The target, a bacterial DUF4440 domain-containing protein, has this sequence: MKELENYILSVNTCDEALIREVWSAQDICSMIFPKGEIEGLQAIIDSFYHGAMAQYEKRKLQQDAVKIQEFGDITIVRFYWTLYAIMRDSGEHIINKGRETQVYRSFPTGKKLIHVHYSRLP

The starting binder is an antibody Fv: VH: QVQLVQSGAEVKKPGASVKVSCKASGYTIADYSMNWMRQAPGQGLEWMGWIWQLLDEIKYADKFQGRVTFTLDTSISTAYMELSRLRSDDTAVYYCARGELNDNDLEYWGQGTLVTVSS VL: DVVMTQSPLSLPVTLGQPASISCRSSQSALNPNGENLLHWYLQKPGQSPQLLIYKGSNRASGVPDRFSGSGSGTDFTLKISRVEAEDVGVYYCMQYLKGTITFGQGTKLEIK

The predicted pose of the binder on its target:
């Protein structure tokens, strides 16, 4: 799914233009992740991309076992992920694994991300 | 299960190069950093650097900068360490090693490769 | 540059007696999360090194509870409560700092 690939690239690069292409501009977007819950795209950019993801100097997010369900203009995507990273301050090598649910809405311009919920695997 | 199997012992003359291989099984070699160490006879462990191909990152220890090169061949799951302009004090057992969860703990080690440099 | 100093360099012990090895670093091993990026290894005769203790005090899988690590920052200690014959070898501390690894000089443990 092209939209999921673009989301992954937005996490890897933290490129703001790509982030705004991935997420819906017309909906109240939201994200639930281990450190909290965020509502609104600008808050997601500030807290998730420039906060949580910025703690890494290098990042590579990979998906696995992707499942896609379509319900009219809503698409639900579920997958396992692995984050490979190097911590900015300590230089520590990080390999984190988790599961994720994403919700997309269809627009004439394509599917846009409206909600992400992810958790860490033990 | 994770295993690291290294190439056999080598004898080299001063000024030559040596290329030691480390074949990985039980995981995807590019996904974890691979560290290289050496140990001269009767002496301690010395870190040479690491390569993490997934992130396209390499770190060489300062002492070896300019003489050592790390590469991977993912098609055969093998890491390589090449050391050039060999001297007699490069005689050592060379090890590859990988961490478990965060790659900083070096839980998995190869069996070692003796490189002897003599005239 | 990190300088790691182990003491003693040679450690003869009697079977069943305790042993203690010190590791001192010129720079703190603490990361921003308060974890010590300092590890201990045993290299038995003719073998590759094996991880004993990670992050200062955590025993690696399969390591007997007679091994314990303590300390923080720049000063660390490995203790063996009762030395067994299988504990013979060379013990190394190792510090990870900003992408680089430094080993101590090693402590050779021998049975008297």

The site lies mostly on strands, taking in Lys58 to Lys60, Gln62, Tyr84 to Ile86 and Gly91 to Ile95, with Asp89 and Ser90 in a loop. Target residues carry no prefix, while H: and L: mark the antibody's heavy and light chains, numbered sequentially rather than by an antibody scheme. At the start, CDR-H2 covers the surface around Tyr84 and Ile86, and the light chain meets Ser90 to Glu92. All structures and outcomes here are computed predictions, with no binding experiment behind them. Each mutant is compared with the parent sequence, the best design up to that point.

Changing H:Ser33 to Ala sharply decreases predicted affinity. In the parent sequence, this CDR-H1 serine hydrogen-bonds to His93, and the mutant cannot be placed reliably on the target. Since alanine lacks only the hydroxyl, that bond probably helps hold the antibody in position.

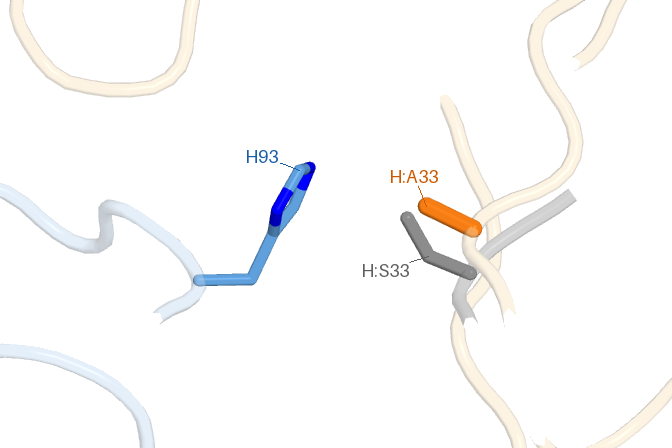
H:Ser33 to Ala is shown beside His93, with the old side chain in gray, the new one in orange and the target in blue. The close-ups each come from a single predicted structure, whose polar contacts are dashed; the text counts only contacts that most of the models share.

The mutant carrying H:Trp52 to Thr ranks far worse. The CDR-H2 tryptophan lies across Tyr84, Ala85, Ile86, His93 and Ile95, and no convincing complex emerges without it. Threonine is presumably too small to replace the broad face of the indole ring.

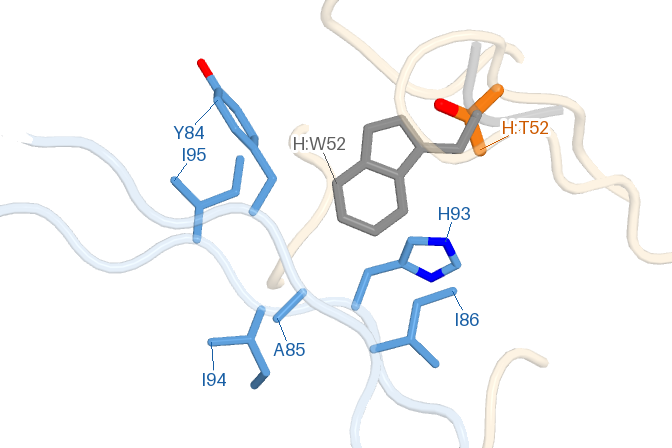
H:Trp52 to Thr is shown against Tyr84 to Ile86 and His93 to Ile95.

Together, H:Ala30 to Thr, L:Glu35 to Asp and L:Tyr96 to Phe are expected to enhance affinity. Neither residue at H:30 makes lasting contact with the target. L:Glu35 in CDR-L1 sits near the similarly negative Glu92, whereas the shorter aspartate stays clear, which may ease repulsion. In CDR-L3, phenylalanine gives up the tyrosine's hydrogen bond to the Gly91 backbone but rests against both Gly91 and Glu92. No single substitution can be credited, and all three enter the parent sequence.

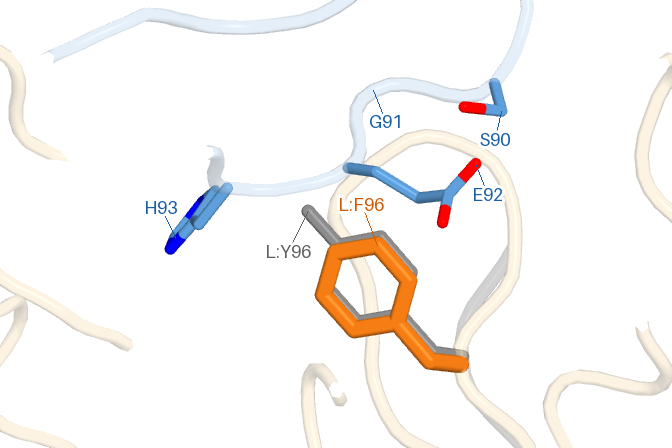
L:Tyr96 to Phe is shown with Ser90, Gly91, Glu92 and His93.

With H:Asn102 to Val, predicted affinity decreases greatly. In the current parent sequence, this CDR-H3 asparagine touches Ile94 and hydrogen-bonds to Asn96 and the backbone of Ile95. The mutant has no dependable binding mode, perhaps because a branched, nonpolar side chain cannot supply the amide's hydrogen bonding.

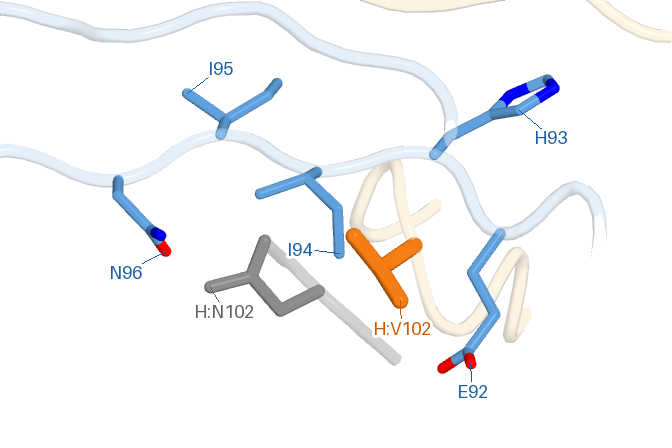
H:Asn102 to Val is overlaid on the parent's pose beside Glu92 to Asn96.

Substituting L:Leu37 to Tyr gives a mutant that ranks much worse. The CDR-L1 leucine rests against Glu92, and tyrosine keeps that contact while adding a hydrogen bond. Elsewhere, H:Leu54 gains a backbone hydrogen bond to Lys60 and H:Leu101 reaches His93, but H:Asp31 loses its hold on Tyr84 and H:Tyr32 leaves Ile95. The larger ring may win its local bond at the expense of the fit of CDR-H1.

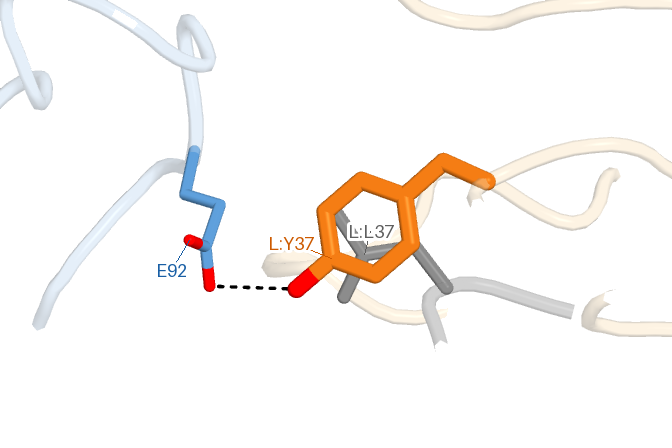
L:Leu37 to Tyr is shown next to Glu92.

Predicted affinity increases with H:Asp31 to Asn. Both residues lie against Tyr84 and hydrogen-bond to it, so the contacts do not explain the gain. One possibility is that a neutral amide is easier to bury beside the ring than a charged carboxylate. This CDR-H1 substitution is carried forward.

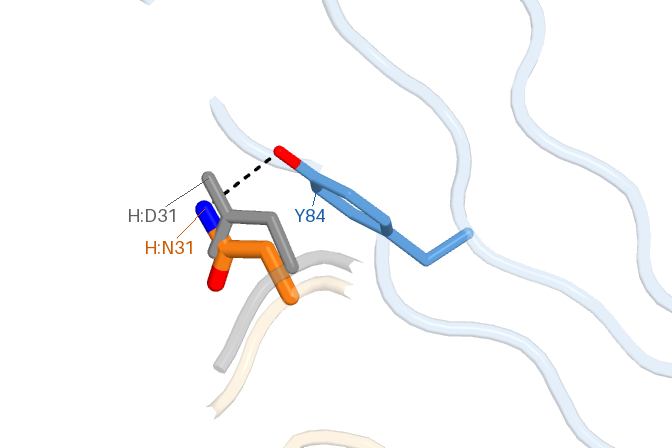
H:Asp31 to Asn is shown next to Tyr84.

H:Met34 to Ile is expected to reduce affinity substantially. Neither side chain steadily touches the target, although H:Asn104 gains a hydrogen bond to His93 and loses its packing against Glu92. The effect seems indirect: this position usually points into the antibody domain, where a branched residue could alter the support for CDR-H1.

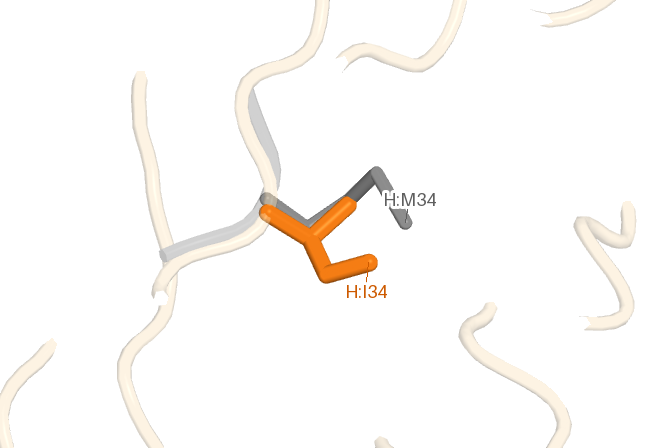
H:Met34 to Ile is shown with no target residue near enough to draw.

A mutant combining H:Asn31 to Trp, H:Asn102 to His and L:Asn31 to Lys ranks far worse. In the parent sequence, H:Asn31 hydrogen-bonds to Tyr84, H:Asn102 to Asn96 and the Ile95 backbone, and L:Asn31 to Glu92. With larger residues at all three positions, the antibody's placement becomes uncertain. Crowding or lost hydrogen bonds could be responsible, but the individual effects cannot be separated.

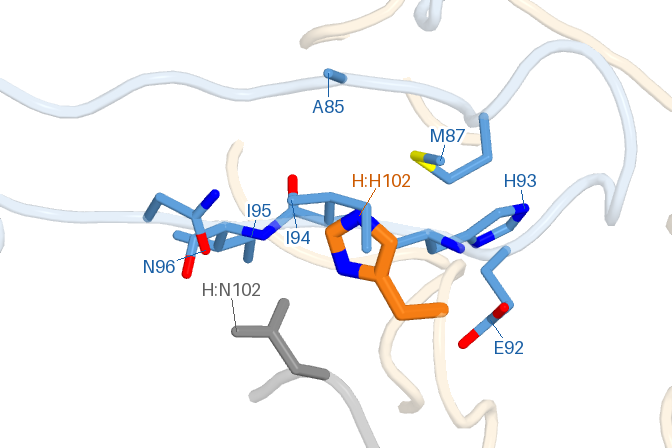
H:Asn102 to His is overlaid on the parent's pose among Ala85, Met87 and Glu92 to Asn96.

When H:Ser33 to Gln, H:Trp52 to Asn and L:Lys98 to Tyr are combined, predicted affinity decreases steeply. No trustworthy complex is modelled. The substitutions replace the serine that bonds to His93, the ring that spans the strands, and a CDR-L3 residue whose backbone bonds to that of Ser90. The earlier single mutants make both heavy-chain positions plausible causes, while the effect of the tyrosine remains unknown.

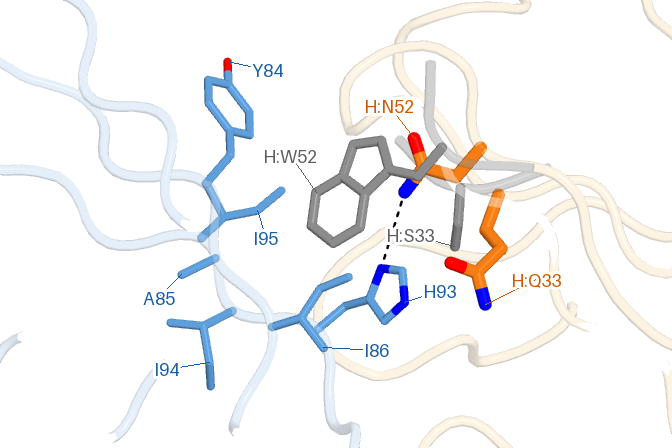
H:Trp52 to Asn and H:Ser33 to Gln are shown with Tyr84 to Ile86 and His93 to Ile95.

The substitution H:Asn104 to Tyr is expected to reduce affinity greatly. This CDR-H3 asparagine fits against Glu92 and His93 and hydrogen-bonds to the His93 backbone. The mutant finds no reliable position, suggesting that a bulky ring cannot stand in for a compact amide so close to the strand.

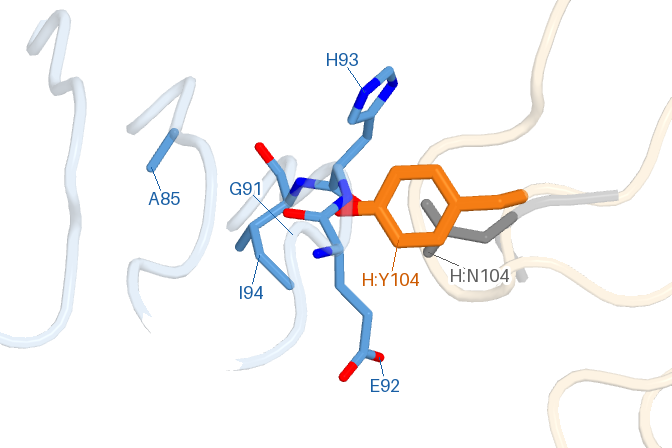
H:Asn104 to Tyr is overlaid on the parent's pose near Ala85 and Gly91 to Ile94.

With L:Gly99 to Thr, the design ranks much worse. Either residue only grazes Ser90 and Gly91, but contacts change elsewhere. H:Leu55 gains contact with Lys58, while H:Asn102 loses its bond to Asn96, and H:Asn104 loses both its Glu92 packing and its bond to the His93 backbone. Glycine may permit a CDR-L3 shape that keeps CDR-H3 seated.

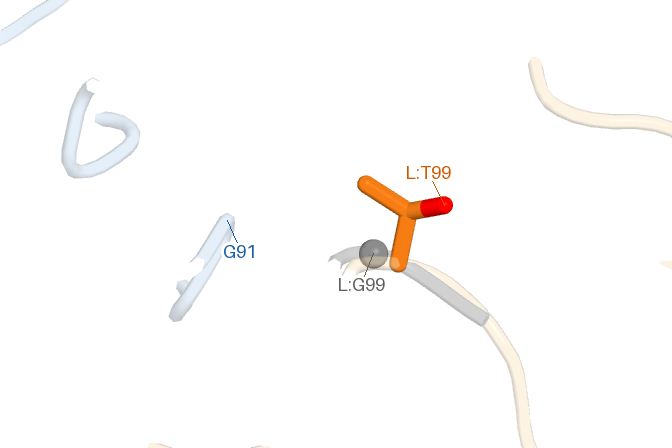
L:Gly99 to Thr is shown near Gly91.

Predicted affinity decreases sharply for L:Asn31 to His. The CDR-L1 asparagine touches Glu92 and hydrogen-bonds to it, whereas histidine bonds to both Ser90 and Glu92. However, the antibody shifts, and the same CDR-H3 contacts disappear as in the preceding mutant. The extra partner apparently does not repay that displacement.

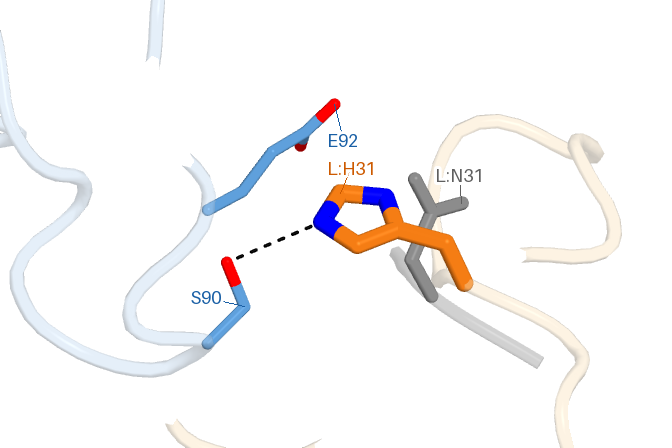
L:Asn31 to His is shown with Ser90 and Glu92.

At the neighbouring position, L:Pro32 to His ranks worse. Proline brushes Ser90 and Glu92, while histidine makes only faint contact with Met87. Such marginal contacts explain little, and the cost may come from losing proline's restraint on the loop.

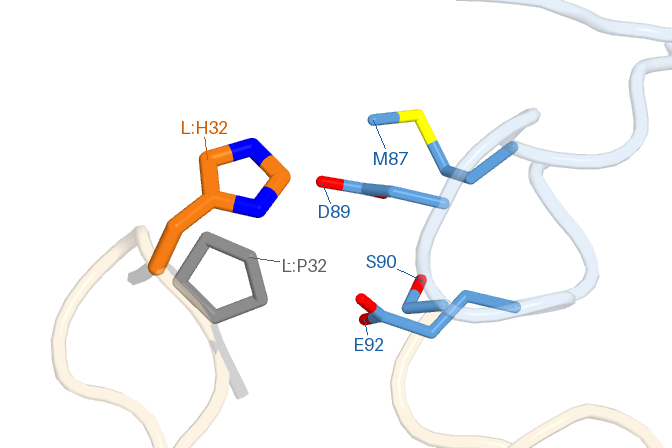
L:Pro32 to His is shown with Met87, Asp89, Ser90 and Glu92.

Changing H:Trp50 to Ser is expected to reduce affinity severely. This CDR-H2 ring presses against His93, and the serine mutant yields no well-defined complex. The small polar residue probably leaves a gap beside the histidine.

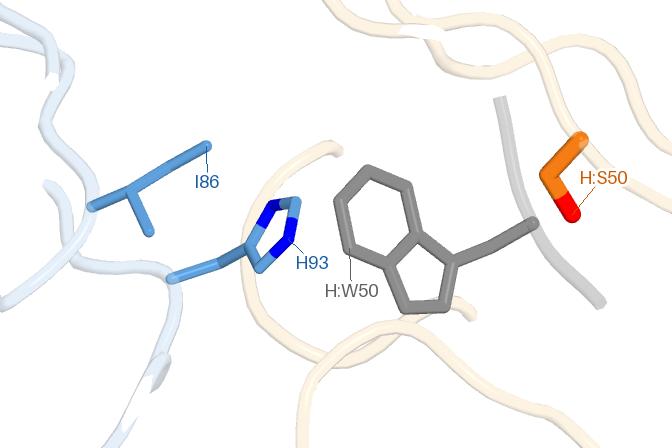
H:Trp50 to Ser is shown with Ile86 and His93.

For H:Gly99 to Leu, predicted affinity increases. The CDR-H3 glycine has no lasting target contact, whereas leucine reaches His93. Nearby, H:Leu101 gains contacts with Tyr84, His93 and Ile94, although H:Tyr32 and H:Trp52 lose Ile95 and H:Asn102 loses its bond to Asn96. Fuller nonpolar packing around His93 appears to outweigh those losses, and the leucine joins the parent sequence.

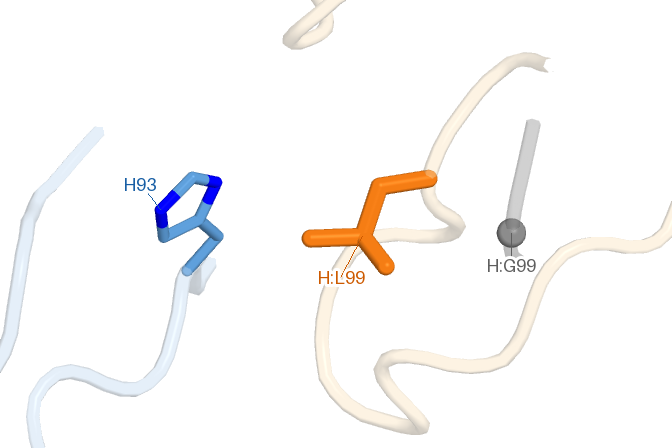
H:Gly99 to Leu is shown beside His93.

The mutant with H:Asn31 to Tyr ranks about the same as the parent sequence. Tyrosine still lies against Tyr84 but no longer hydrogen-bonds to it, instead touching and bonding to Gln62. The exchange seems roughly even, and asparagine is retained.

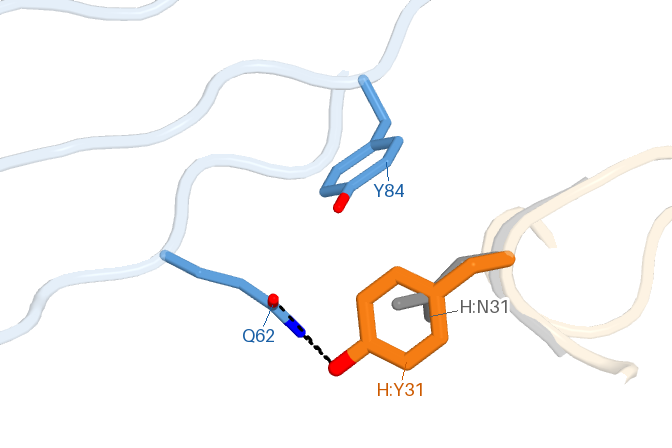
H:Asn31 to Tyr is shown with Gln62 and Tyr84.

The best design overall ranks far better than the start and has a confidently predicted interface. It carries H:Ala30 to Thr, H:Asp31 to Asn, H:Gly99 to Leu, L:Glu35 to Asp and L:Tyr96 to Phe.

Its sequence is: VH: QVQLVQSGAEVKKPGASVKVSCKASGYTITNYSMNWMRQAPGQGLEWMGWIWQLLDEIKYADKFQGRVTFTLDTSISTAYMELSRLRSDDTAVYYCARLELNDNDLEYWGQGTLVTVSS VL: DVVMTQSPLSLPVTLGQPASISCRSSQSALNPNGDNLLHWYLQKPGQSPQLLIYKGSNRASGVPDRFSGSGSGTDFTLKISRVEAEDVGVYYCMQFLKGTITFGQGTKLEIK

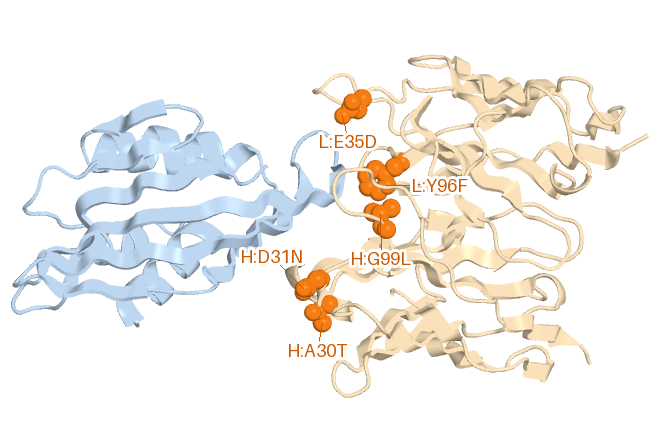
The whole final complex is shown with the target in pale blue, the binder in pale orange and the side chains that differ from the start as orange spheres.

Against this target, the predictions favor a binder that closely surrounds His93. That means a small hydroxyl at H:33, large aromatic rings at H:50 and H:52, leucine at H:99 with H:Leu101 packing alongside, and compact asparagines at H:102 and H:104 along the target's backbone. Beside Tyr84, neutral asparagine at H:31 is preferred to aspartate, and tyrosine does about as well as asparagine. H:Leu54 and H:Leu55 cover Lys60 and Tyr84, and H:Glu57 forms a salt bridge with Lys58, though no mutant tests these three.

Around Glu92, the predictions favor keeping L:Asn31 and L:Leu37, while L:Asp35 and L:Phe96 are supported only as a set with H:Thr30. They also favor preserving H:Met34, L:Pro32 and L:Gly99, which may shape the loops despite making little or no target contact. The changes to avoid are shrinking the tryptophans, removing the H:Ser33 hydroxyl, and putting bulkier residues at H:104, L:31 or L:37, even where they offer a new hydrogen bond.